Nanobody variants against a putative Se/S carrier protein-like domain

A loop glycine lay at the center of the target site, where the lack of a side chain left the backbone open to close approach. The target was a putative Se/S carrier protein-like domain-containing protein from Eubacteriales, and the binder was a nanobody (VHH). All structures were computer models, and all effects on binding were predicted from them rather than measured.

Target sequence: MDCLAVYDSGNYTIKMCRHFEKKGYAFEVISLPCKIAHTGCSYCLKFPEEYKDMVVAESKAMNYPVRYLYRVVKGHLKNTYEKIPL

Starting nanobody: DVQLVESGGGLVQAGGSLRLSCAASGFNLRYFIMYWGRQAPGKGREWVSGIRSTRGNLYYADSVKGRFTISRDNAKNTLYLQMNNLKPEDTALYYCARPDVQVPGSYYWGQGTQVTVSS

Predicted starting complex, target first:
């Protein structure tokens, strides 16, 4: 399953994406689904759930803590999103 | 286990084309940077091409620009290298690679597929 990490800004999202890219990962920056957006459209980091502990820990260590974490639950017609406690 | 299996090599005349495939297993290739490399007889290994998950960040060695195209099919978990207008100097063992994210500078490699370009 994929996870979405939401940061305080798109800038932090891009910086964390580049950080993981330097390590050899190819995580993605995507638009936050409107179903879980709090204030219009924003960006989030998409990555496999197996890396969620690394993403949360390294984001905090770089002073860009993850604010919200979601699991993407694939549906037949549309996805749903399950909030993961931090 | 991470496993990479290359195929599609062979003997081809200069000016010809080949498409190489790299079947990945044990990981989802869409979440890693992937490379093609080659080793010609009597030479060291060299990087040929690379691809990121973030679109548009493709790498090509100067010697293959305009002739080779890297791509992937995430549904098949397979990396490709389309090689056009092949030259005798392209003769090499071609392999795909994925970074080892736990050991900086280290890679998982396939066994390779031989490409031989005759004049």
């Amino acid at each position: 399953m994929d996870c979405l990490a939401v940061y305080d800004s798109g800038n932090y999202t891009i910086k964390m994406c580049r950080h993981f890219e330097k390590k050899g990962y190819a995580f993605e920056v995507i638009s936050l689904p409107c179903k879980i957006a709090h204030t219009g459209c924003s960006y989030c980091l998409k990555f496999p759930e197996e890396y969620k502990d690394m993403v949360v820990a390294e984001s905090k260590a770089m002073n860009y803590p993850v604010r919200y974490l979601y699991r993407v639950v694939k549906g037949h017609l549309k996805n749903t999103y399950e909030k993961i406690p931090l | 286990d991470v496993q990479l299996v290359e195929s599609g090599g062979g003997l081809v005349q200069a000016g010809g084309s080949l498409r190489l495939s790299c079947a990945a297993s044990g990981f989802n290739l869409r979440y890693f940077i992937m490379y093609w490399g080659r080793q010609a007889p009597g030479k060291g290994r060299e990087w040929v091409s690379g691809i990121r998950s973030t679109r548009g960040n493709l790498y090509y060695a100067d010697s293959v620009k305009g002739r080779f195209t890297i791509s992937r099919d995430n549904a098949k978990n397979t990396l490709y290298l389309q090689m056009n207008n092949l030259k005798p100097e392209d003769t090499a063992l071609y392999y795909c690679a994925r970074p080892d994210v736990q050991v900086p500078g280290s890679y998982y490699w396939g066994q390779g597929t031989q490409v031989t370009v005759s004049s």

Residues were numbered sequentially along each chain, not by an antibody scheme. In the first working design, the target's glycine, G24, touched binder I33 in CDR1 and P99 and V101 in CDR3. Binder F32 and V101 rested against target Y25, while binder Y31 and I33 made backbone hydrogen bonds with target A26 and G24, respectively. Binder R30 lay near target K46, and R52 in CDR2 paired with target E21. All mutations were in the binder.

Trial 1. When R52N was modeled, the stability of the complex was essentially unaffected, and the mutation was not kept. R52 had lain against target E21, a helix residue, and formed a salt bridge with it. Asparagine offered a hydrogen bond instead, while binder T54 gained contact with target E28 and a hydrogen bond to the backbone of target F27. These gains may have offset the lost charge pair.

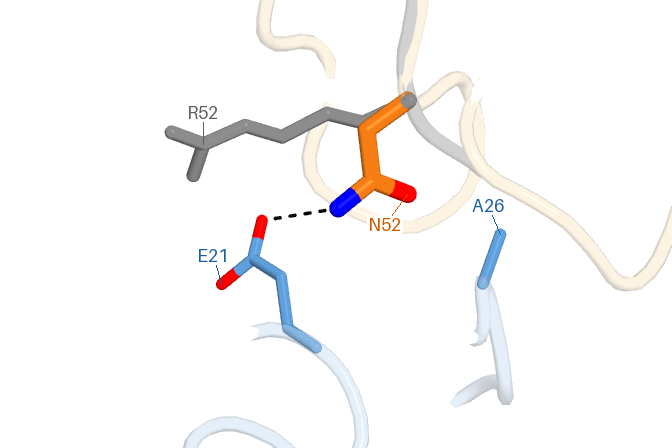
R52N near target E21 and A26, with the old side chain in gray, the new one in orange and target residues in blue. Dashes in these pictures mark polar contacts in a single prediction; a bond that most other predictions lack is treated as absent in the text.

Trial 2. Carrying V101L, the modeled complex appeared far less stable than the working design, which was retained. V101 in CDR3 had fitted against target G24 and Y25, but the leucine variant could not be placed reliably on the target. Leucine is also hydrophobic but reaches farther, so space beside this loop may have been limited.

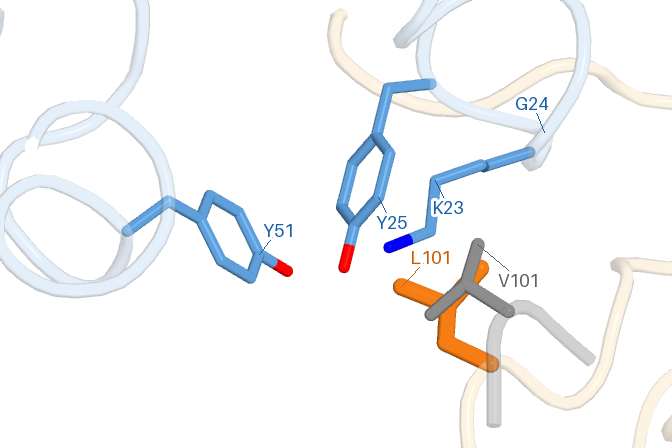
V101L beside target K23, G24, Y25 and Y51.

Trial 3. With Y31R applied, binding was predicted to fall sharply, and tyrosine stayed. Besides its backbone bond to target A26, Y31 had hydrogen-bonded to target D2 and leaned on target P48. The variant had no dependable bound structure. Although arginine could in principle pair with D2, its flexible, charged chain probably made a poor substitute for a ring against proline.

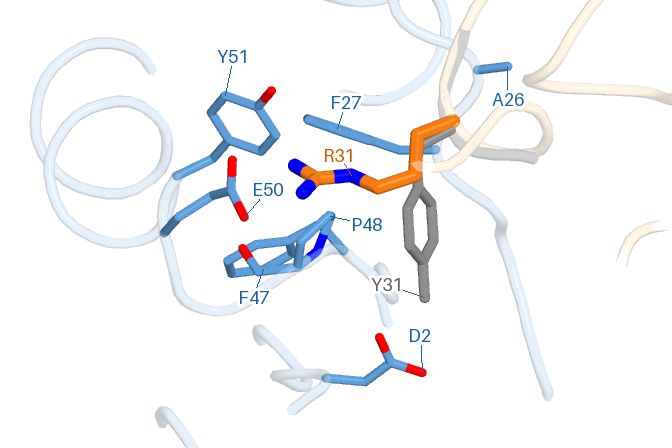
Y31R laid onto the earlier design's pose, near target D2, A26, F47 and P48.

Trial 4. Modeling I33L left the complex about as stable as before, and the working design stood. Like isoleucine, leucine touched target E21 and G24 and made the backbone hydrogen bond with G24. That bond uses no side-chain atoms, which may have helped the position tolerate a change in branching.

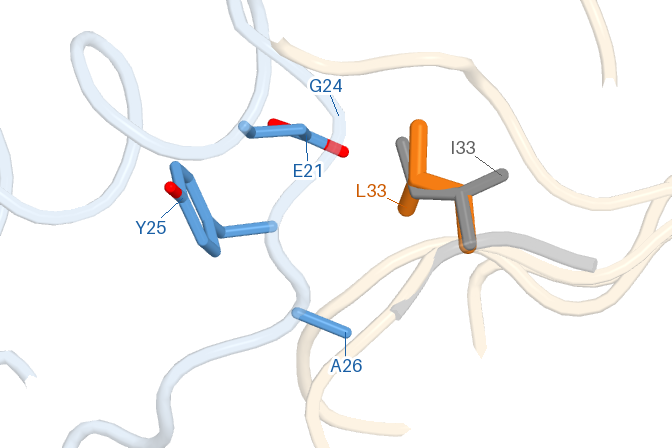
I33L beside target E21, G24, Y25 and A26.

Trial 5. With R30H, the computed complex appeared about as stable as the working design, and the mutation was set aside. R30 in CDR1 had placed a positive charge near the similarly charged target K46. Histidine removed that pairing and hydrogen-bonded to target E28, which binder T54 now also touched. These seemingly favorable changes brought no clear net benefit.

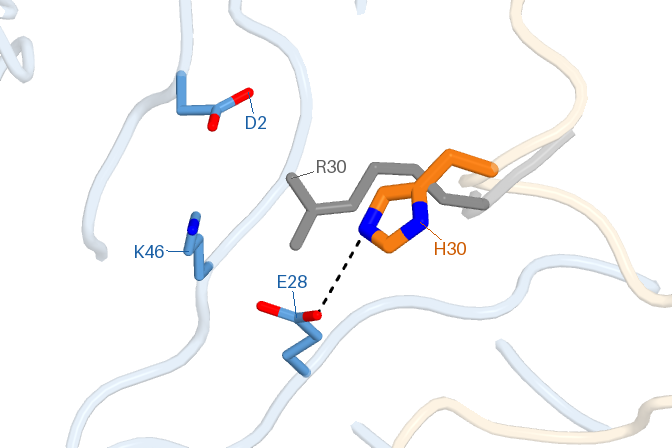
R30H near target D2, E28 and K46.

Trial 6. When I33V, T54A and Y107F were applied together, predicted binding went up, and the variant became the working design. The smaller V33 kept its packing and backbone bond with target G24 but no longer reached target E21. In CDR2, A54 settled against target E28, whereas threonine had made no consistent contact. Position 107 in CDR3 had no lasting contact before or after. The gain could not be assigned to any one mutation.

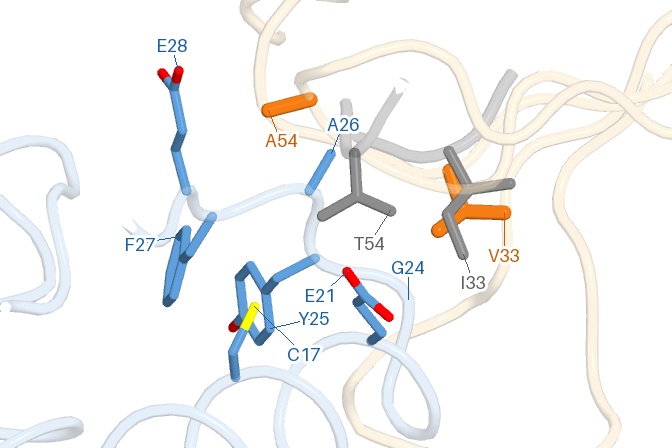
I33V and T54A with target E21, G24, A26, F27 and E28.

Trial 7. When R30F, S53D and A54F were modeled, the complex was strongly destabilized, and none was carried forward. Binder S53 had only grazed target E21 and A26, and A54 had sat against target E28. No reliable arrangement emerged for the variant. Aspartate may have been repelled by E21, or phenylalanine may have been too bulky at 54, but neither effect could be separated from the loss of R30.

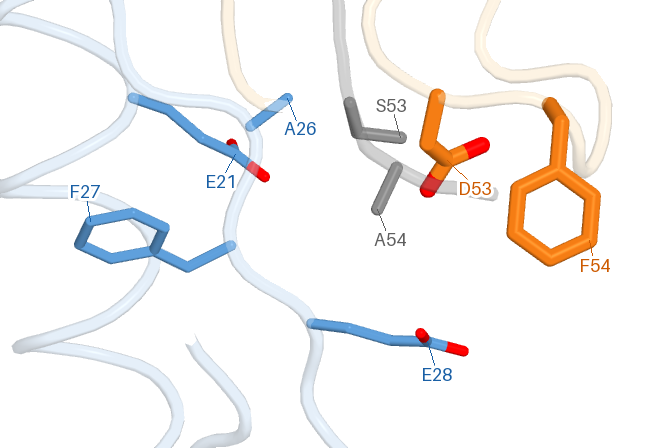
A54F and S53D laid onto the earlier design's pose, near target E21, A26, F27 and E28.

Trial 8. Carrying F32I, the predicted complex looked much less stable than the working design, so phenylalanine remained. F32 in CDR1 had rested on target Y25, and the placement of the variant was too uncertain to show new contacts. Because isoleucine is also nonpolar, the result suggested that the ring's shape or reach mattered.

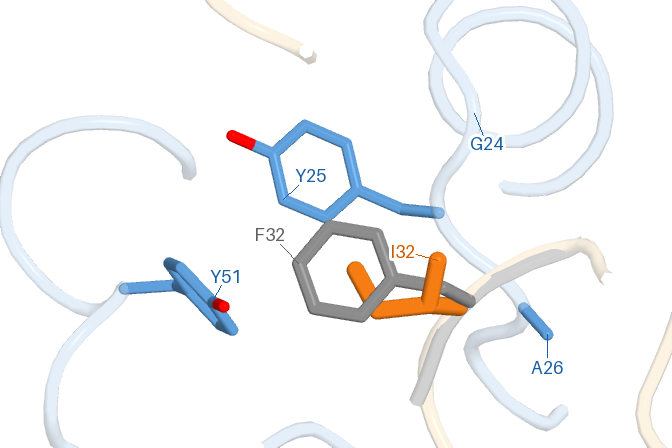
F32I beside target G24, Y25, A26 and Y51.

Trial 9. With F32Y, S53T and V101A introduced, binding was expected to drop steeply, and the set was discarded. Both F32 and V101 had packed against target Y25, while S53 lay at the fringe of the interface. The variant lacked a well-defined binding mode. An added hydroxyl at 32 and a shorter side chain at 101 could each have disturbed the fit around Y25, though neither was tested alone.

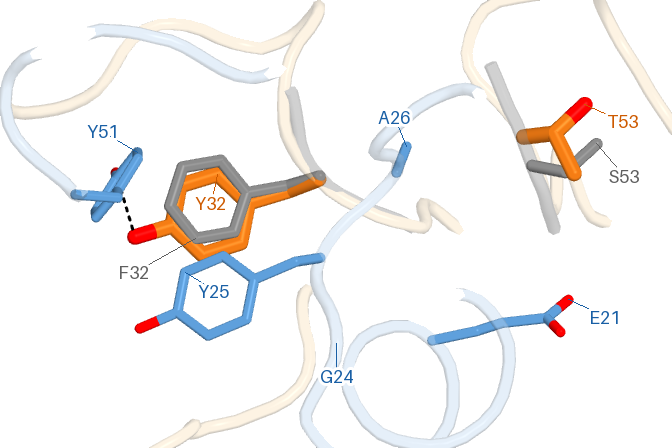
F32Y and S53T with target E21, G24, Y25, A26 and Y51.

Trial 10. Modeling Y31R with A54E greatly destabilized the complex, and the working design was unchanged. The earlier contacts, Y31 with target D2, A26 and P48 and A54 with target E28, gave way to an uncertain placement. Y31R had already been damaging alone in trial 3, and a glutamate beside E28 may have added repulsion.

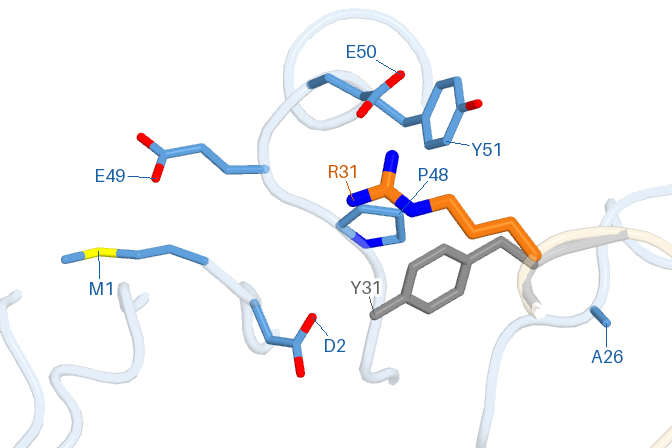
Y31R laid onto the earlier design's pose, near target D2, A26, P48 and E50.

Trial 11. Bearing F32Q, the modeled complex appeared far less stable than the working design, and the mutation was dropped. Glutamine put a flexible, polar amide in place of the ring that had met target Y25, and no trustworthy bound structure resulted. Together with trial 8, this pointed to a preference for aromatic packing at 32.

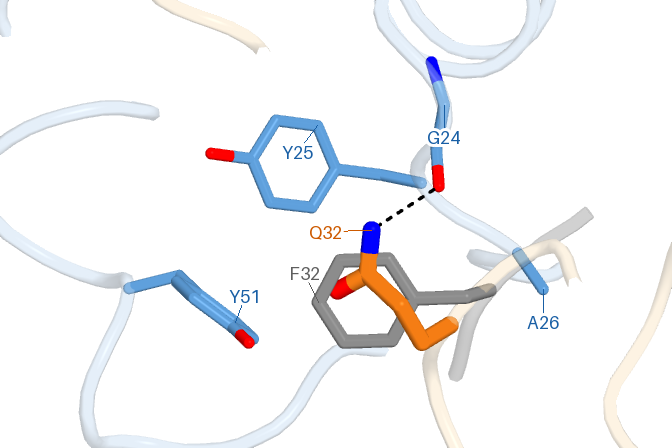
F32Q beside target G24, Y25, A26 and Y51.

Trial 12. When V33T was applied, predicted binding fell a long way, and valine was retained. V33 had touched target G24 and bonded to its backbone, whereas the variant could not be positioned with confidence. Threonine has nearly the same shape but trades a methyl for a hydroxyl, which on so short a side chain may have been buried without a partner.

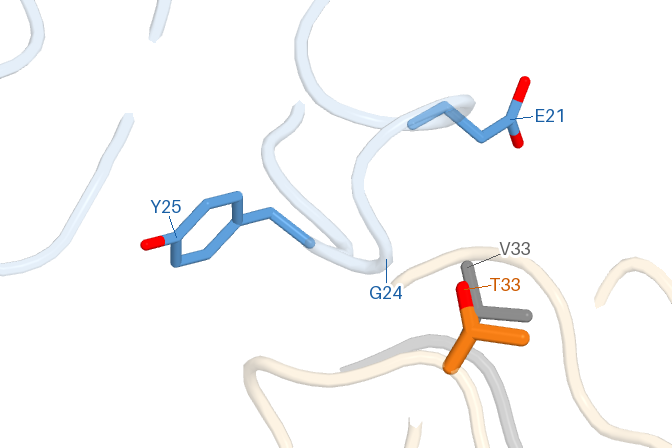
V33T beside target E21, G24 and Y25.

Trial 13. When Y31W was modeled, the complex was greatly stabilized, and the variant became the working design. Tryptophan gave up the hydrogen bond to target D2 but kept the backbone bond with target A26. Where tyrosine had packed only against target P48, the larger ring also spread over target F27, E28, K46 and F47, mostly strand residues. Binder R52 also gained packing against target E21, and binder N57 hydrogen-bonded to that glutamate. The broader coverage by the indole ring was the likeliest source of the gain.

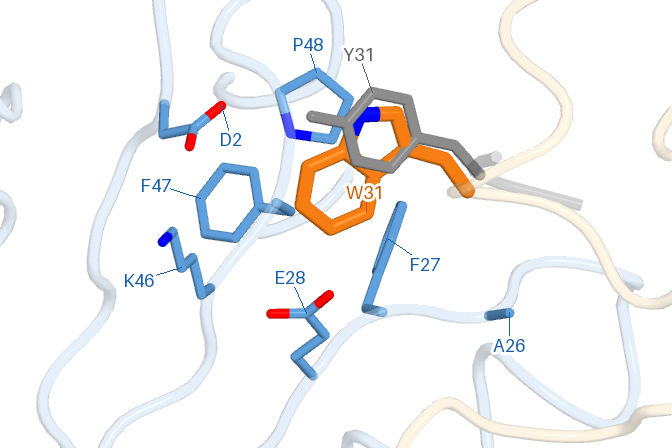
Y31W among target D2, A26, F27, E28, K46, F47 and P48.

Trial 14. Carrying W31S, F32V and R52E, the computed complex appeared far less stable than the working design, and none was adopted. The mutations removed the tryptophan from the target's strands and the ring from target Y25, and put a negative charge where R52 had met target E21. No credible placement was obtained. Each change plausibly hurt, but their shares were unresolved.

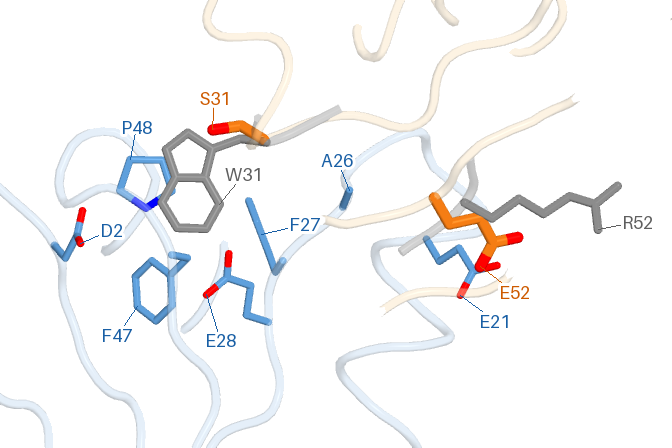
W31S and R52E laid onto the earlier design's pose, near target D2, E21, F27, E28 and P48.

Trial 15. With W31Y and V103R applied, predicted binding went down, and the working design stood. Tyrosine regained the hydrogen bond to target D2 and kept the backbone bond, but its packing shrank to target P48 alone. The contacts of binder R52 and N57 with target E21 were also lost. Position 103 in CDR3 made no persistent contact in either form, so the reversal of trial 13 probably explained the decline.

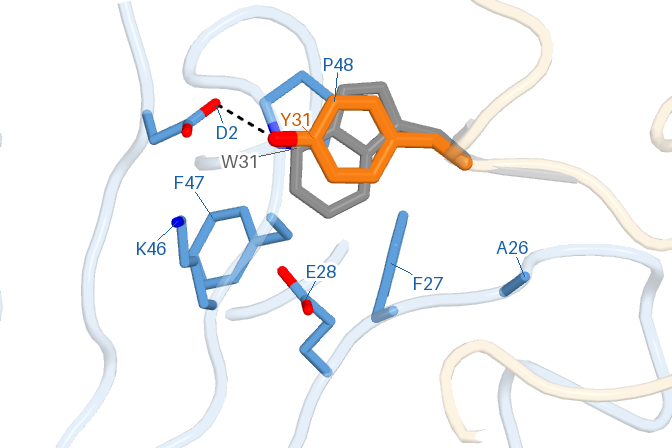
W31Y among target D2, A26, F27, E28, K46, F47 and P48.

Trial 16. When R30E and V101Y were modeled, the complex was severely destabilized, and both were rejected. In the working design, R30 formed a salt bridge with target E28 despite lying near target K46, and V101 still rested on target G24 and Y25. The variant's contacts could not be established. Glutamate may have been repelled by E28, and tyrosine may have crowded the loop, as suspected for leucine in trial 2.

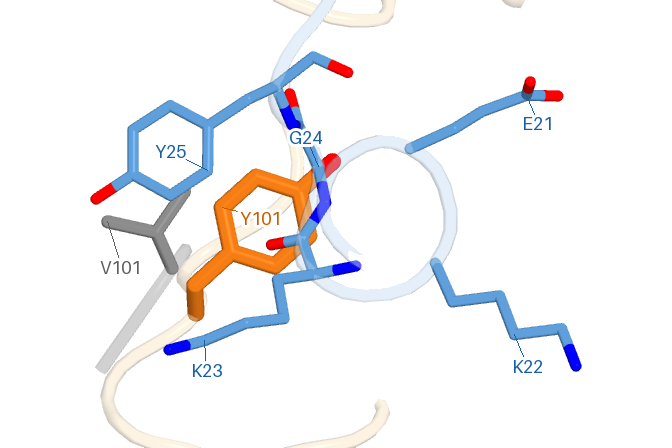
V101Y laid onto the earlier design's pose, near target E21, K22, K23, G24 and Y25.

Trial 17. Carrying V33Q and A54T, the modeled complex appeared more stable than the working design and replaced it. Q33 preserved the packing and backbone bond with target G24 and added a hydrogen bond to the backbone of target E21, a partner that threonine in trial 12 may have been too short to reach. The restored T54 touched target A26 as well as E28 and hydrogen-bonded to the backbone of target F27. Binder R30 gained a salt bridge with target D2, while R52 lost its packing and N57 its bond with E21. Neither mutation could be credited alone.

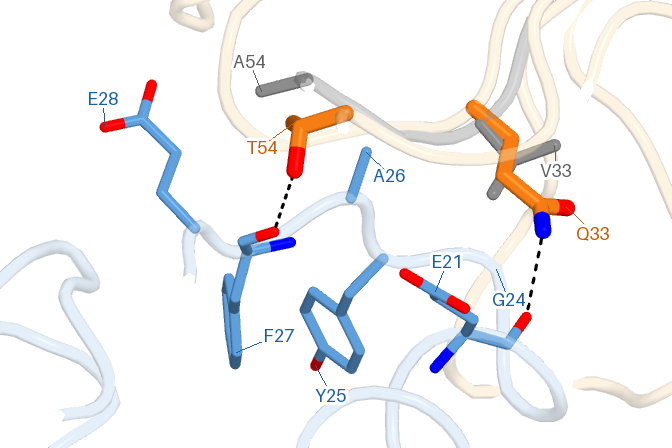
V33Q and A54T with target E21, G24, Y25, A26, F27 and E28.

Trial 18. With R52A applied, predicted binding stayed roughly flat, and arginine was kept. R52 now only brushed target E21, and alanine did the same. In line with trial 1, the long, charged side chain seemed dispensable.

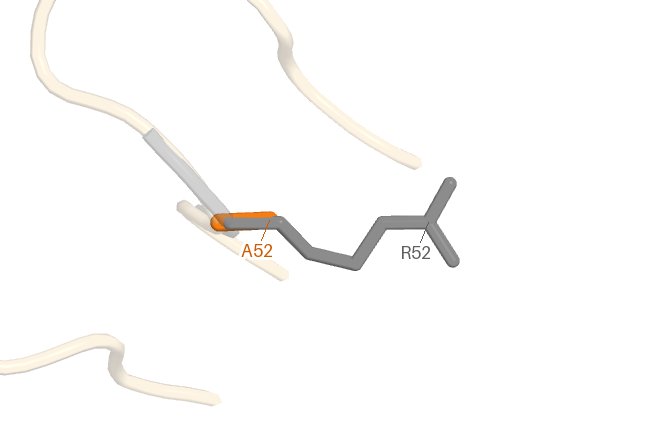
R52A, with no target residue close enough to be drawn.

The best design overall came from trial 17 and differed from the start by Y31W, I33Q and Y107F. It was predicted to bind far better than the starting nanobody, and its interface was modeled with confidence.

Final nanobody: DVQLVESGGGLVQAGGSLRLSCAASGFNLRWFQMYWGRQAPGKGREWVSGIRSTRGNLYYADSVKGRFTISRDNAKNTLYLQMNNLKPEDTALYYCARPDVQVPGSFYWGQGTQVTVSS

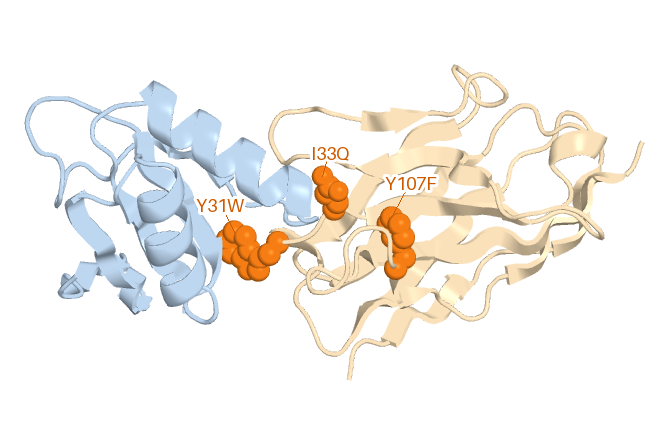
The whole final complex, with the target in pale blue, the binder in pale orange and side chains that differ from the start as orange spheres.

The predictions favored a binder that laid CDR1 along the target loop, with backbone hydrogen bonds from positions 31 and 33 to target A26 and G24. The clearest preference was for tryptophan at 31, which in the final model covered target D2, F27, E28, K46, F47 and P48. Phenylalanine was favored at 32, against target Y25 and Y51, and the compact valine at 101, against G24 and Y25. Binder P99 also touched G24 but was never varied.

Position 33 accepted aliphatic side chains, and the favored combination paired glutamine there with threonine at 54, both hydrogen-bonding to the target backbone. Binder R30 formed salt bridges with target D2 and E28, although histidine had served about as well in the starting design, and position 52 tolerated small neutral residues. On the evidence of single mutations, the predictions argued against arginine at 31, isoleucine or glutamine at 32, threonine at 33 and leucine at 101. Less firmly, since these came only in combinations, they argued against acidic binder residues at 30 and 52 to 54, near target E28 and E21.